Q: The target is the HTH-type transcriptional regulator SinR from Peptococcaceae bacterium CEB3: MNNTIGQRLARLRDEKGLSQTALAELVGTTDKYINDIEHGRPGGIALLAKIAAVLDVPLEEVYRKGKKEGENMEKQTLIEINGCVETDLSHDQWLDKFIDWLESRGEYFNGGTKDITDEQE

The starting design is a 67-residue minibinder: QSARERLIRRLARNFARMLETGDYEIFRGFSDDELYRFFAEVFPGNPEAARYFVRLFIEAIRRIRSQ

Here is the predicted structure of the unmutated complex.
């Protein structure tokens, strides 16, 4: 196919009847990040492995070590983030700003975020 | 619980199949440290599964390189 990896991911997701939001919830990320990946942003291999598992396809159908993603082949610092954020923003507002900040630096967050204050029982 | 548990099972099954069939070329350029980080991210909160697959994939990648 002459489609990008992101376009292939969108097609596979649609064939499974999943919205970007539903896929994001299943793999533990944001719908914004799913949308960015579908529009050509490189996705981290761990997130793409989860996406491939949800879509029931081999990982190599949604991930390639491409020239544009050659940055994934170079050694980069990986930072694990554990903890909670206290904020007066909504989850989506905060995450949008966090992702925007990372994008401005050419960096990626390959994790999930979840609002844990709402409806706690 | 069941959706996240199903995802974890599918991931484990997919990696086991990769090891069984030899279809792990995608990891050829990974260092041991990159493999550790990858499986830790894939199995958050399940370090035993992560360690299990990390050890197996390190050995598998070494076989690719020894050829």
């Amino acid at each position: 196919m002459n489609n990008t990896i992101g376009q292939r991911l969108a097609r596979l997701r649609d064939e499974k009847g999943l919205s970007q939001t539903a896929l994001a919830e299943l793999v533990g990320t944001t719908d914004k990040y799913i949308n960015d990946i579908e529009h050509g942003r490189p996705g981290g291999i761990a997130l793409l492995a989860k996406i491939a598992a949800v879509l029931d396809v081999p990982l190599e159908e949604v991930y390639r070590k491409g020239k544009k993603e050659g940055e994934n082949m170079e050694k980069q610092t990986l930072i694990e983030i554990n903890g909670c954020v206290e904020t007066d923003l909504s989850h989506d507002q905060w995450l949008d700003k966090f992702i925007d900040w990372l994008e401005s630096r050419g960096e990626y967050f390959n994790g999930g975020t979840k609002d844990i204050t709402d409806e706690q029982e | 619980q069941s959706a996240r548990e199903r995802l974890i099972r599918r991931l484990a099954r997919n990696f086991a199949r990769m090891l069984e069939t030899g279809d792990y070329e995608i990891f050829r350029g990974f260092s041991d440290d990159e493999l550790y980080r990858f499986f830790a991210e894939v199995f958050p909160g399940n370090p035993e599964a992560a360690r299990y697959f990390v050890r197996l994939f390190i050995e598998a990648i070494r076989r690719i390189r020894s050829q």

Where do the two meet?

A: Mainly along the target helix carrying Ile45, Ala46, Ala49, Lys50 and Ala53. The binder approaches it with Leu7, Arg10 and Leu11 from helix 1 and Phe38, Glu41 and Val42 from helix 3, while Ile26 in helix 2 reaches the target's Leu59 and Tyr63. All structures and binding outcomes here are computed predictions, not measurements.

Q: Is R10L an upgrade?

A: Yes, a predicted upgrade. The binder's Arg10 lies against target Ala53 and hydrogen-bonds to the backbone of Ala53 and Val54. Leucine gives up those bonds and packs against both residues, suggesting that this nonpolar patch suits a hydrophobic partner better. Elsewhere, binder Glu41 gains target Asn110, and binder Leu11 loses target Ala49. R10L enters the parent sequence, the best design so far and the basis for the next variant.

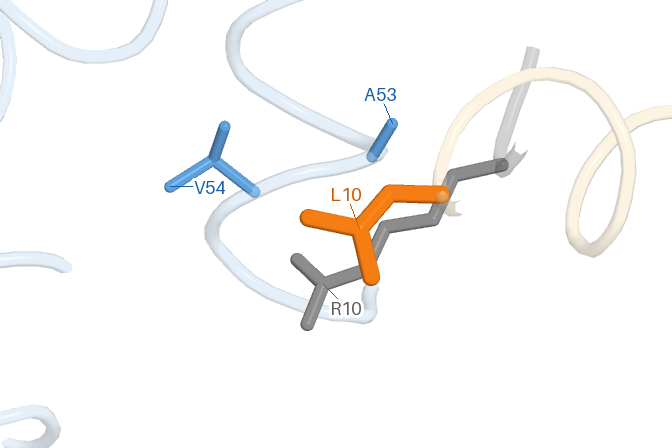
R10L beside target Ala53 and Val54, with the old side chain in gray, the new one in orange and target residues in blue. Throughout, dashed lines are the polar contacts of just the one model drawn; the text counts only contacts that most of the models share.

Q: Any binding benefit from I26A, F27I, F30L and E41S together?

A: None. The set is a predicted liability and is dropped. The binder shifts, with Ala26 still against target Leu59 and Tyr63. Its Ile27 remains marginal, Leu30 loses a faint contact with target Ile45, and Ser41 only grazes target Ala46 and Lys50. New hydrogen bonds from the backbone of binder Glu25 and Ala26 to target Glu60 apparently cannot make up for the smaller side chains.

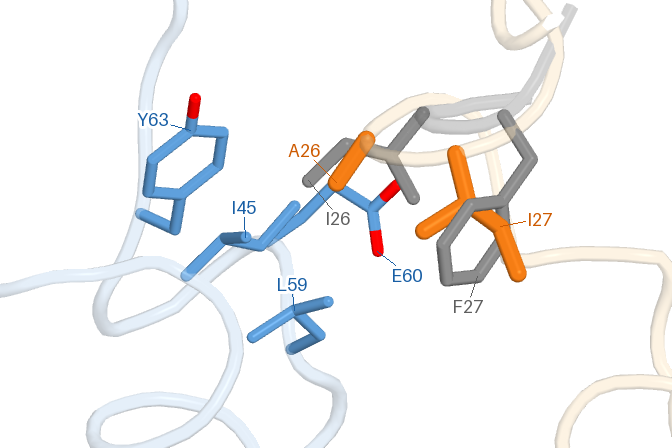
I26A and F27I near target Ile45, Leu59, Glu60 and Tyr63, with the old binder laid onto the new pose.

Q: Is binding preserved, improved or reduced following A3P?

A: Preserved, in the prediction, so the parent sequence stays. Neither alanine nor proline steadily touches the target from here, though binder Arg37 loses target Leu78. Proline is probably tolerated because it sits in the first turn of helix 1, where its missing backbone NH matters little.

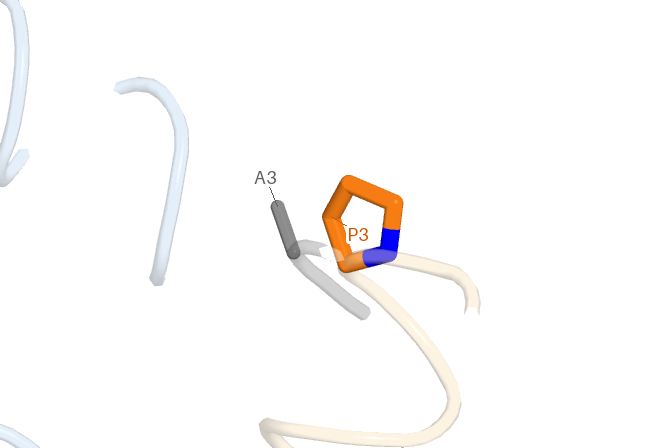
A3P, with no target residue close enough to be drawn.

Q: If we make L11Y, do we lose affinity?

A: Yes, predicted affinity falls sharply. The binder's Leu11 nestles against target Lys50 and Ala53, but with tyrosine no reliable binding arrangement emerges. A bulky ring with a polar hydroxyl probably cannot fit so close to the target helix.

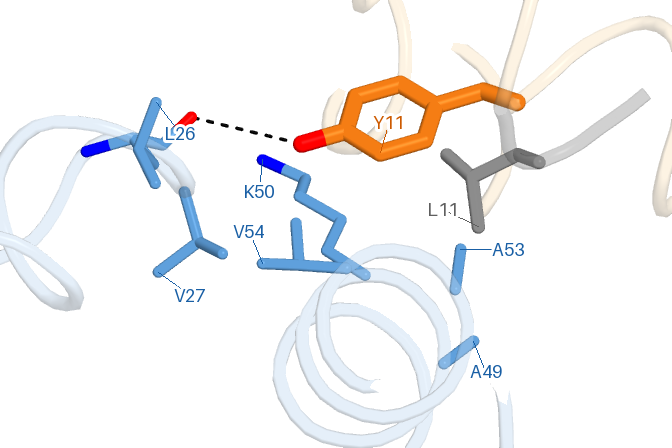
L11Y among target Leu26, Val27, Ala49, Lys50, Ala53 and Val54.

Q: Is the combination of L11D, D23N, E34R and F38W an upgrade over the parent sequence?

A: No, it's a large predicted downgrade, and the binder's placement becomes uncertain. L11D puts a charge where leucine meets target Lys50 and Ala53, and F38W enlarges the ring facing target Ile45, Ala46 and Ala49. Either could be responsible, but their effects cannot be separated from those of the more peripheral D23N and E34R.

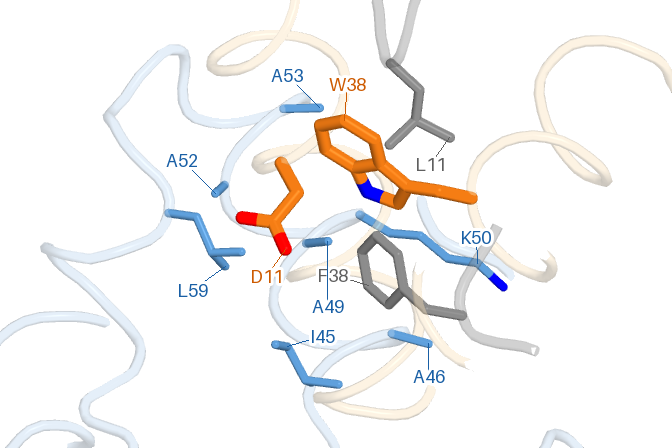
L11D and F38W laid onto the earlier design's pose, near target Ile45, Ala46, Ala49, Lys50 and Ala53.

Q: Is N14H an upgrade?

A: No, more of a predicted sidegrade, and the parent sequence keeps Asn14. This helix 1 residue touches target Ala53, and histidine adds Ala52. However, binder Arg37 and Glu41 lose target Leu78 and Asn110, while binder Asp23 moves clear of target Glu60. The gains and losses may cancel.

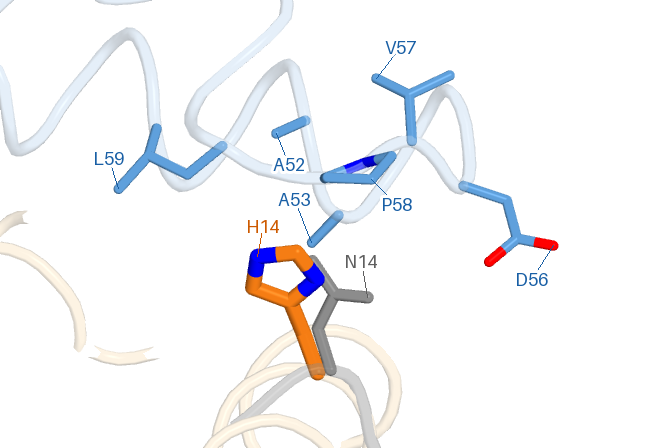
N14H near target Ala52, Ala53, Asp56, Val57, Pro58 and Leu59.

Q: Any binding benefit from F38V?

A: None. It's a severe liability in the model. From helix 3, the binder's Phe38 spans target Ile45, Ala46 and Ala49, whereas valine reaches only Ile45. The small alanines likely leave a shallow surface that takes a broad side chain to cover. Contacts with target Leu78 and Asn110 also disappear.

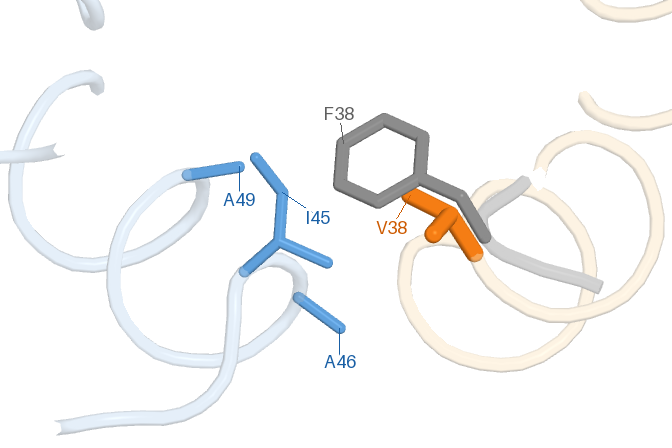
F38V facing target Ile45, Ala46 and Ala49.

Q: Does R37Q preserve, improve or reduce binding?

A: Predicted binding is preserved, and the replacement isn't adopted. Arg37 in binder helix 3 leans on target Leu78, while glutamine finds no lasting partner. Binder Glu41 also lets go of target Asn110, so both contacts seem dispensable.

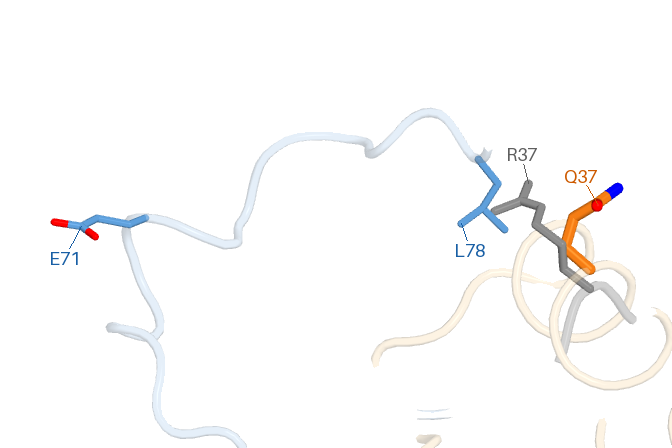
R37Q with target Glu71 and Leu78.

Q: If we make L7F, do we lose affinity?

A: Yes, expected affinity drops steeply. Leu7 in binder helix 1 fits against target Val27 and Lys50, and the phenylalanine variant cannot be placed with confidence. Both side chains are hydrophobic, so the ring's size or rigidity is the likely problem.

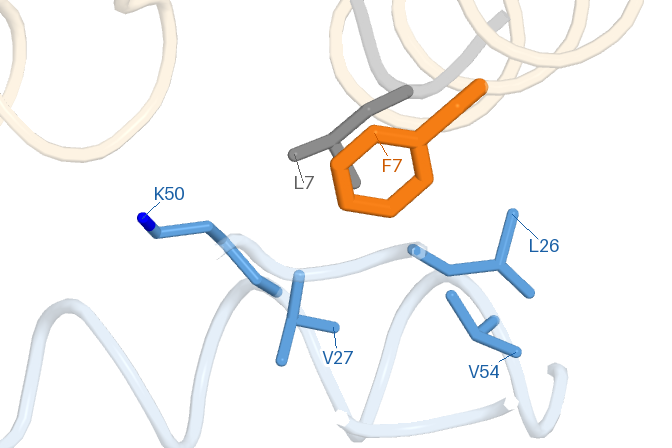
L7F near target Leu26, Val27, Lys50 and Val54.

Q: Is F38L an upgrade over the parent sequence for binding?

A: No, it's a major computed downgrade. Leucine keeps target Ile45 and Ala46 but misses Ala49. The binder shifts, its Leu11 picks up Ala49, and contacts with target Leu78 and Asn110 are lost. Hydrophobicity alone seems unable to stand in for the flat ring.

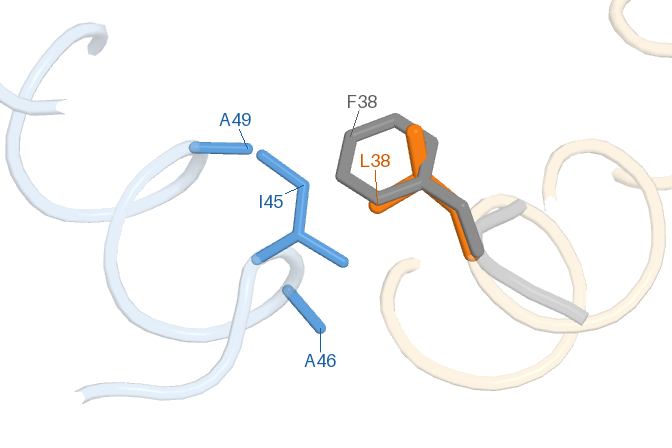
F38L at target Ile45, Ala46 and Ala49, with the old binder laid onto the new pose.

Q: Are N14V, I26Y, F38W and E41H together an upgrade?

A: No, a steep predicted downgrade, with no dependable model of the complex. Every replaced residue touches the target in the parent sequence. Larger rings now have to fit against target Leu59 and Tyr63 and around Ala46, so crowding is plausible, but no single replacement can be blamed.

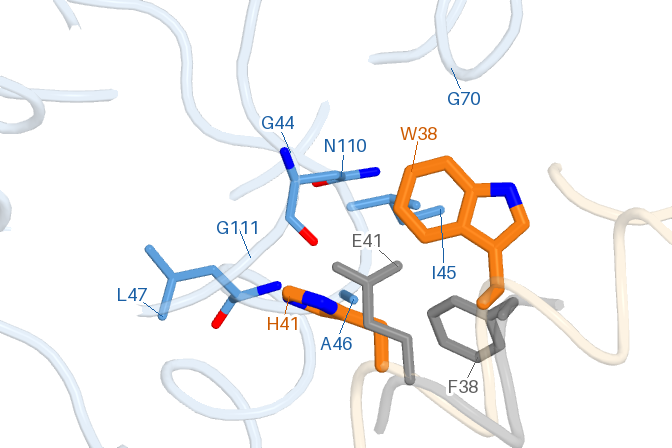
E41H and F38W laid onto the earlier design's pose, near target Gly44, Ile45, Ala46 and Asn110.

Q: Any binding benefit from N14D, F30Y, R37D and E41G?

A: None. The group is a modelled liability. Binder Asp14 still touches target Ala53 but brings a negative charge near target Asp56, which may repel it. In helix 3, Asp37 loses target Leu78, and Gly41, a poor helix former, only brushes target Ala46 and Lys50. The binder's loop residue Tyr30 stays peripheral, and its Leu11 regains target Ala49. The cost could be shared among the replacements.

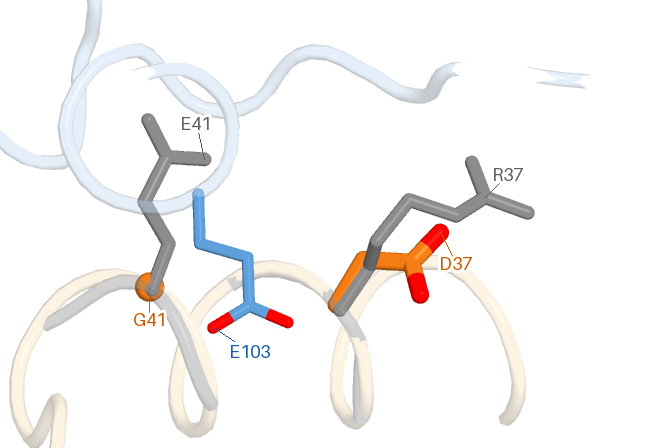
E41G and R37D with target Glu103, the old binder laid onto the new pose.

Q: Is binding preserved, improved or reduced following L10F?

A: Greatly reduced, by the prediction. The binder's Leu10 rests on target Ala53 and Val54, whereas phenylalanine leaves the binding mode unresolved. Since leucine beats both arginine and phenylalanine, this spot appears to favor a nonpolar side chain of moderate size.

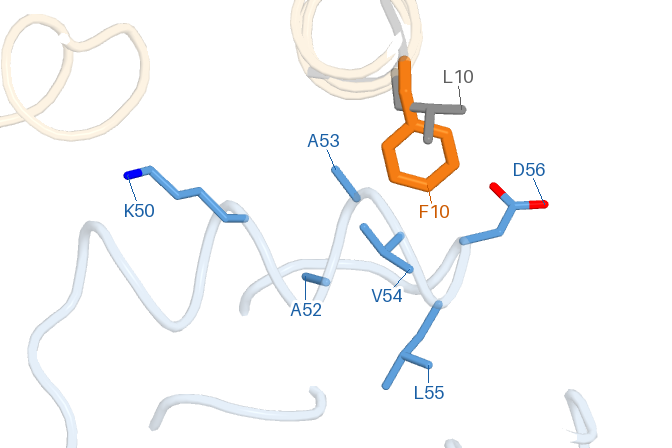
L10F laid onto the earlier design's pose, near target Lys50, Ala53, Val54 and Asp56.

Q: If we make D23S, do we lose affinity?

A: No, we gain predicted affinity. Asp23, in a binder loop, sits close to the likewise negative target Glu60. Neutral serine hardly touches that glutamate, so relief from repulsion is the likely reason. Binder Phe27 also settles against target Leu59, while binder Arg37 leaves target Leu78. The parent sequence now carries R10L and D23S.

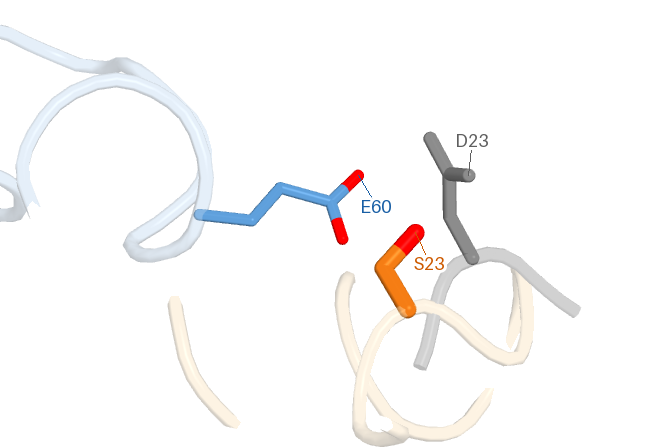
D23S beside target Glu60.

Q: Is R6T an upgrade over this parent sequence?

A: No, it's a sideways move in the model and isn't kept. Neither arginine nor threonine holds a steady target contact from this helix 1 position, which fits the lack of effect.

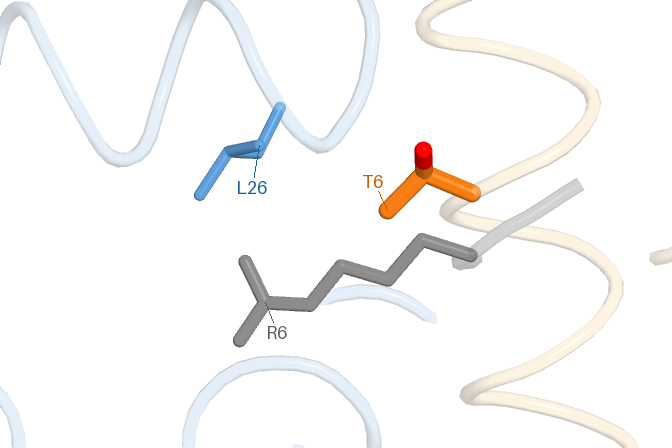
R6T near target Leu26.

Q: Is F38M an upgrade?

A: No, a large predicted downgrade. Methionine retains target Ile45 but loses Ala46 and Ala49, and binder Leu10 slips off target Val54. Like valine and leucine, it fails to reach Ala49, supporting the idea that the ring's full coverage matters.

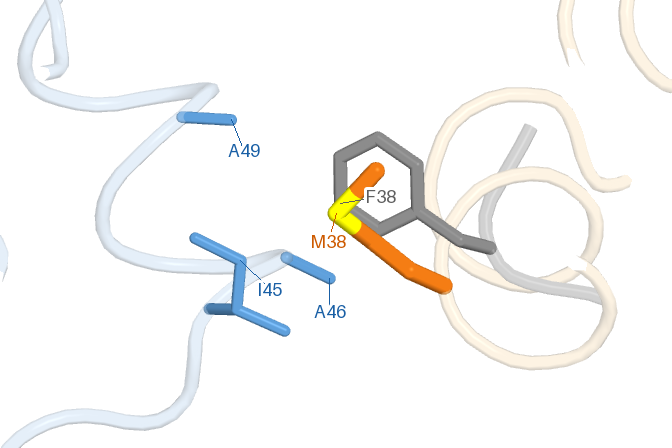
F38M facing target Ile45, Ala46 and Ala49.

Q: Any binding benefit from A3P, R6I, N14H and E34Y together?

A: Yes, a predicted benefit, and all are carried forward. Previously unengaged binder positions now meet the target: Pro3 at its Glu25 and Leu26, Ile6 at its Leu26, and Tyr34, from helix 3, at its Met73. Binder His14 keeps target Ala53 and trades a hydrogen bond to the Val57 backbone for packing against Ala52 and Pro58. Binder Met18 loses target Leu59. A wider hydrophobic footprint probably helps, but the credit belongs to the group: A3P and N14H are each neutral in an earlier parent sequence, and R6I and E34Y never appear alone.

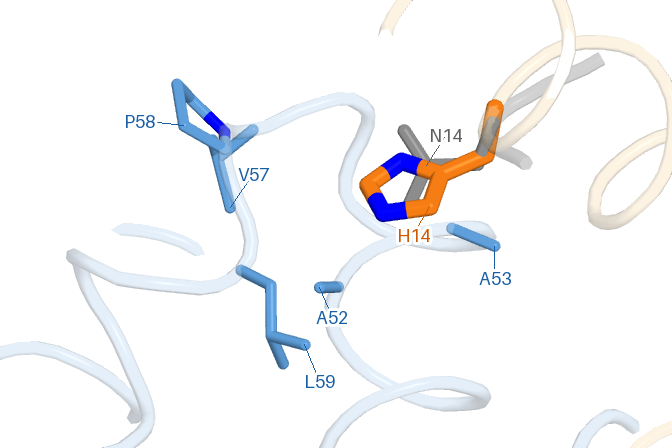
N14H with target Ala52, Ala53, Val57, Pro58 and Leu59.

Q: Which design is best overall?

A: That last variant, which carries A3P, R6I, R10L, N14H, D23S and E34Y. It has a confidently modelled interface and is predicted to bind far better than the starting design: QSPREILIRLLARHFARMLETGSYEIFRGFSDDYLYRFFAEVFPGNPEAARYFVRLFIEAIRRIRSQ

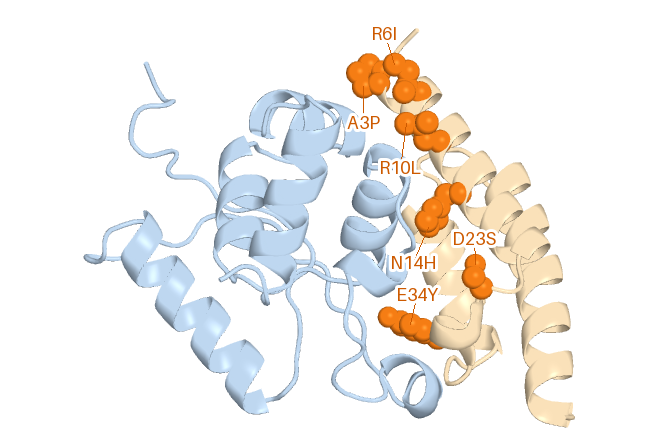
The whole final complex, with the target pale blue, the binder pale orange and side chains that differ from the start as orange spheres.

Q: What does this target want from a binder?

A: The predictions favor a closely fitted hydrophobic core: leucines at binder positions 7, 10 and 11 along target Lys50, Ala53 and Val54, and phenylalanine at 38 across target Ile45, Ala46 and Ala49. Binder Ile26 covers target Leu59 and Tyr63, though its contribution isn't isolated.

Around that core, they favor neutral serine at binder position 23, near target Glu60, and the binder's Pro3, Ile6, His14 and Tyr34 as a set. Binder Arg13 and Arg17 form salt bridges with target Asp56 in the final model, but no variant tests them.

They disfavor aromatic rings at binder positions 7, 10 and 11, smaller or more flexible side chains at 38, and negative charge near target Glu60 and possibly Asp56.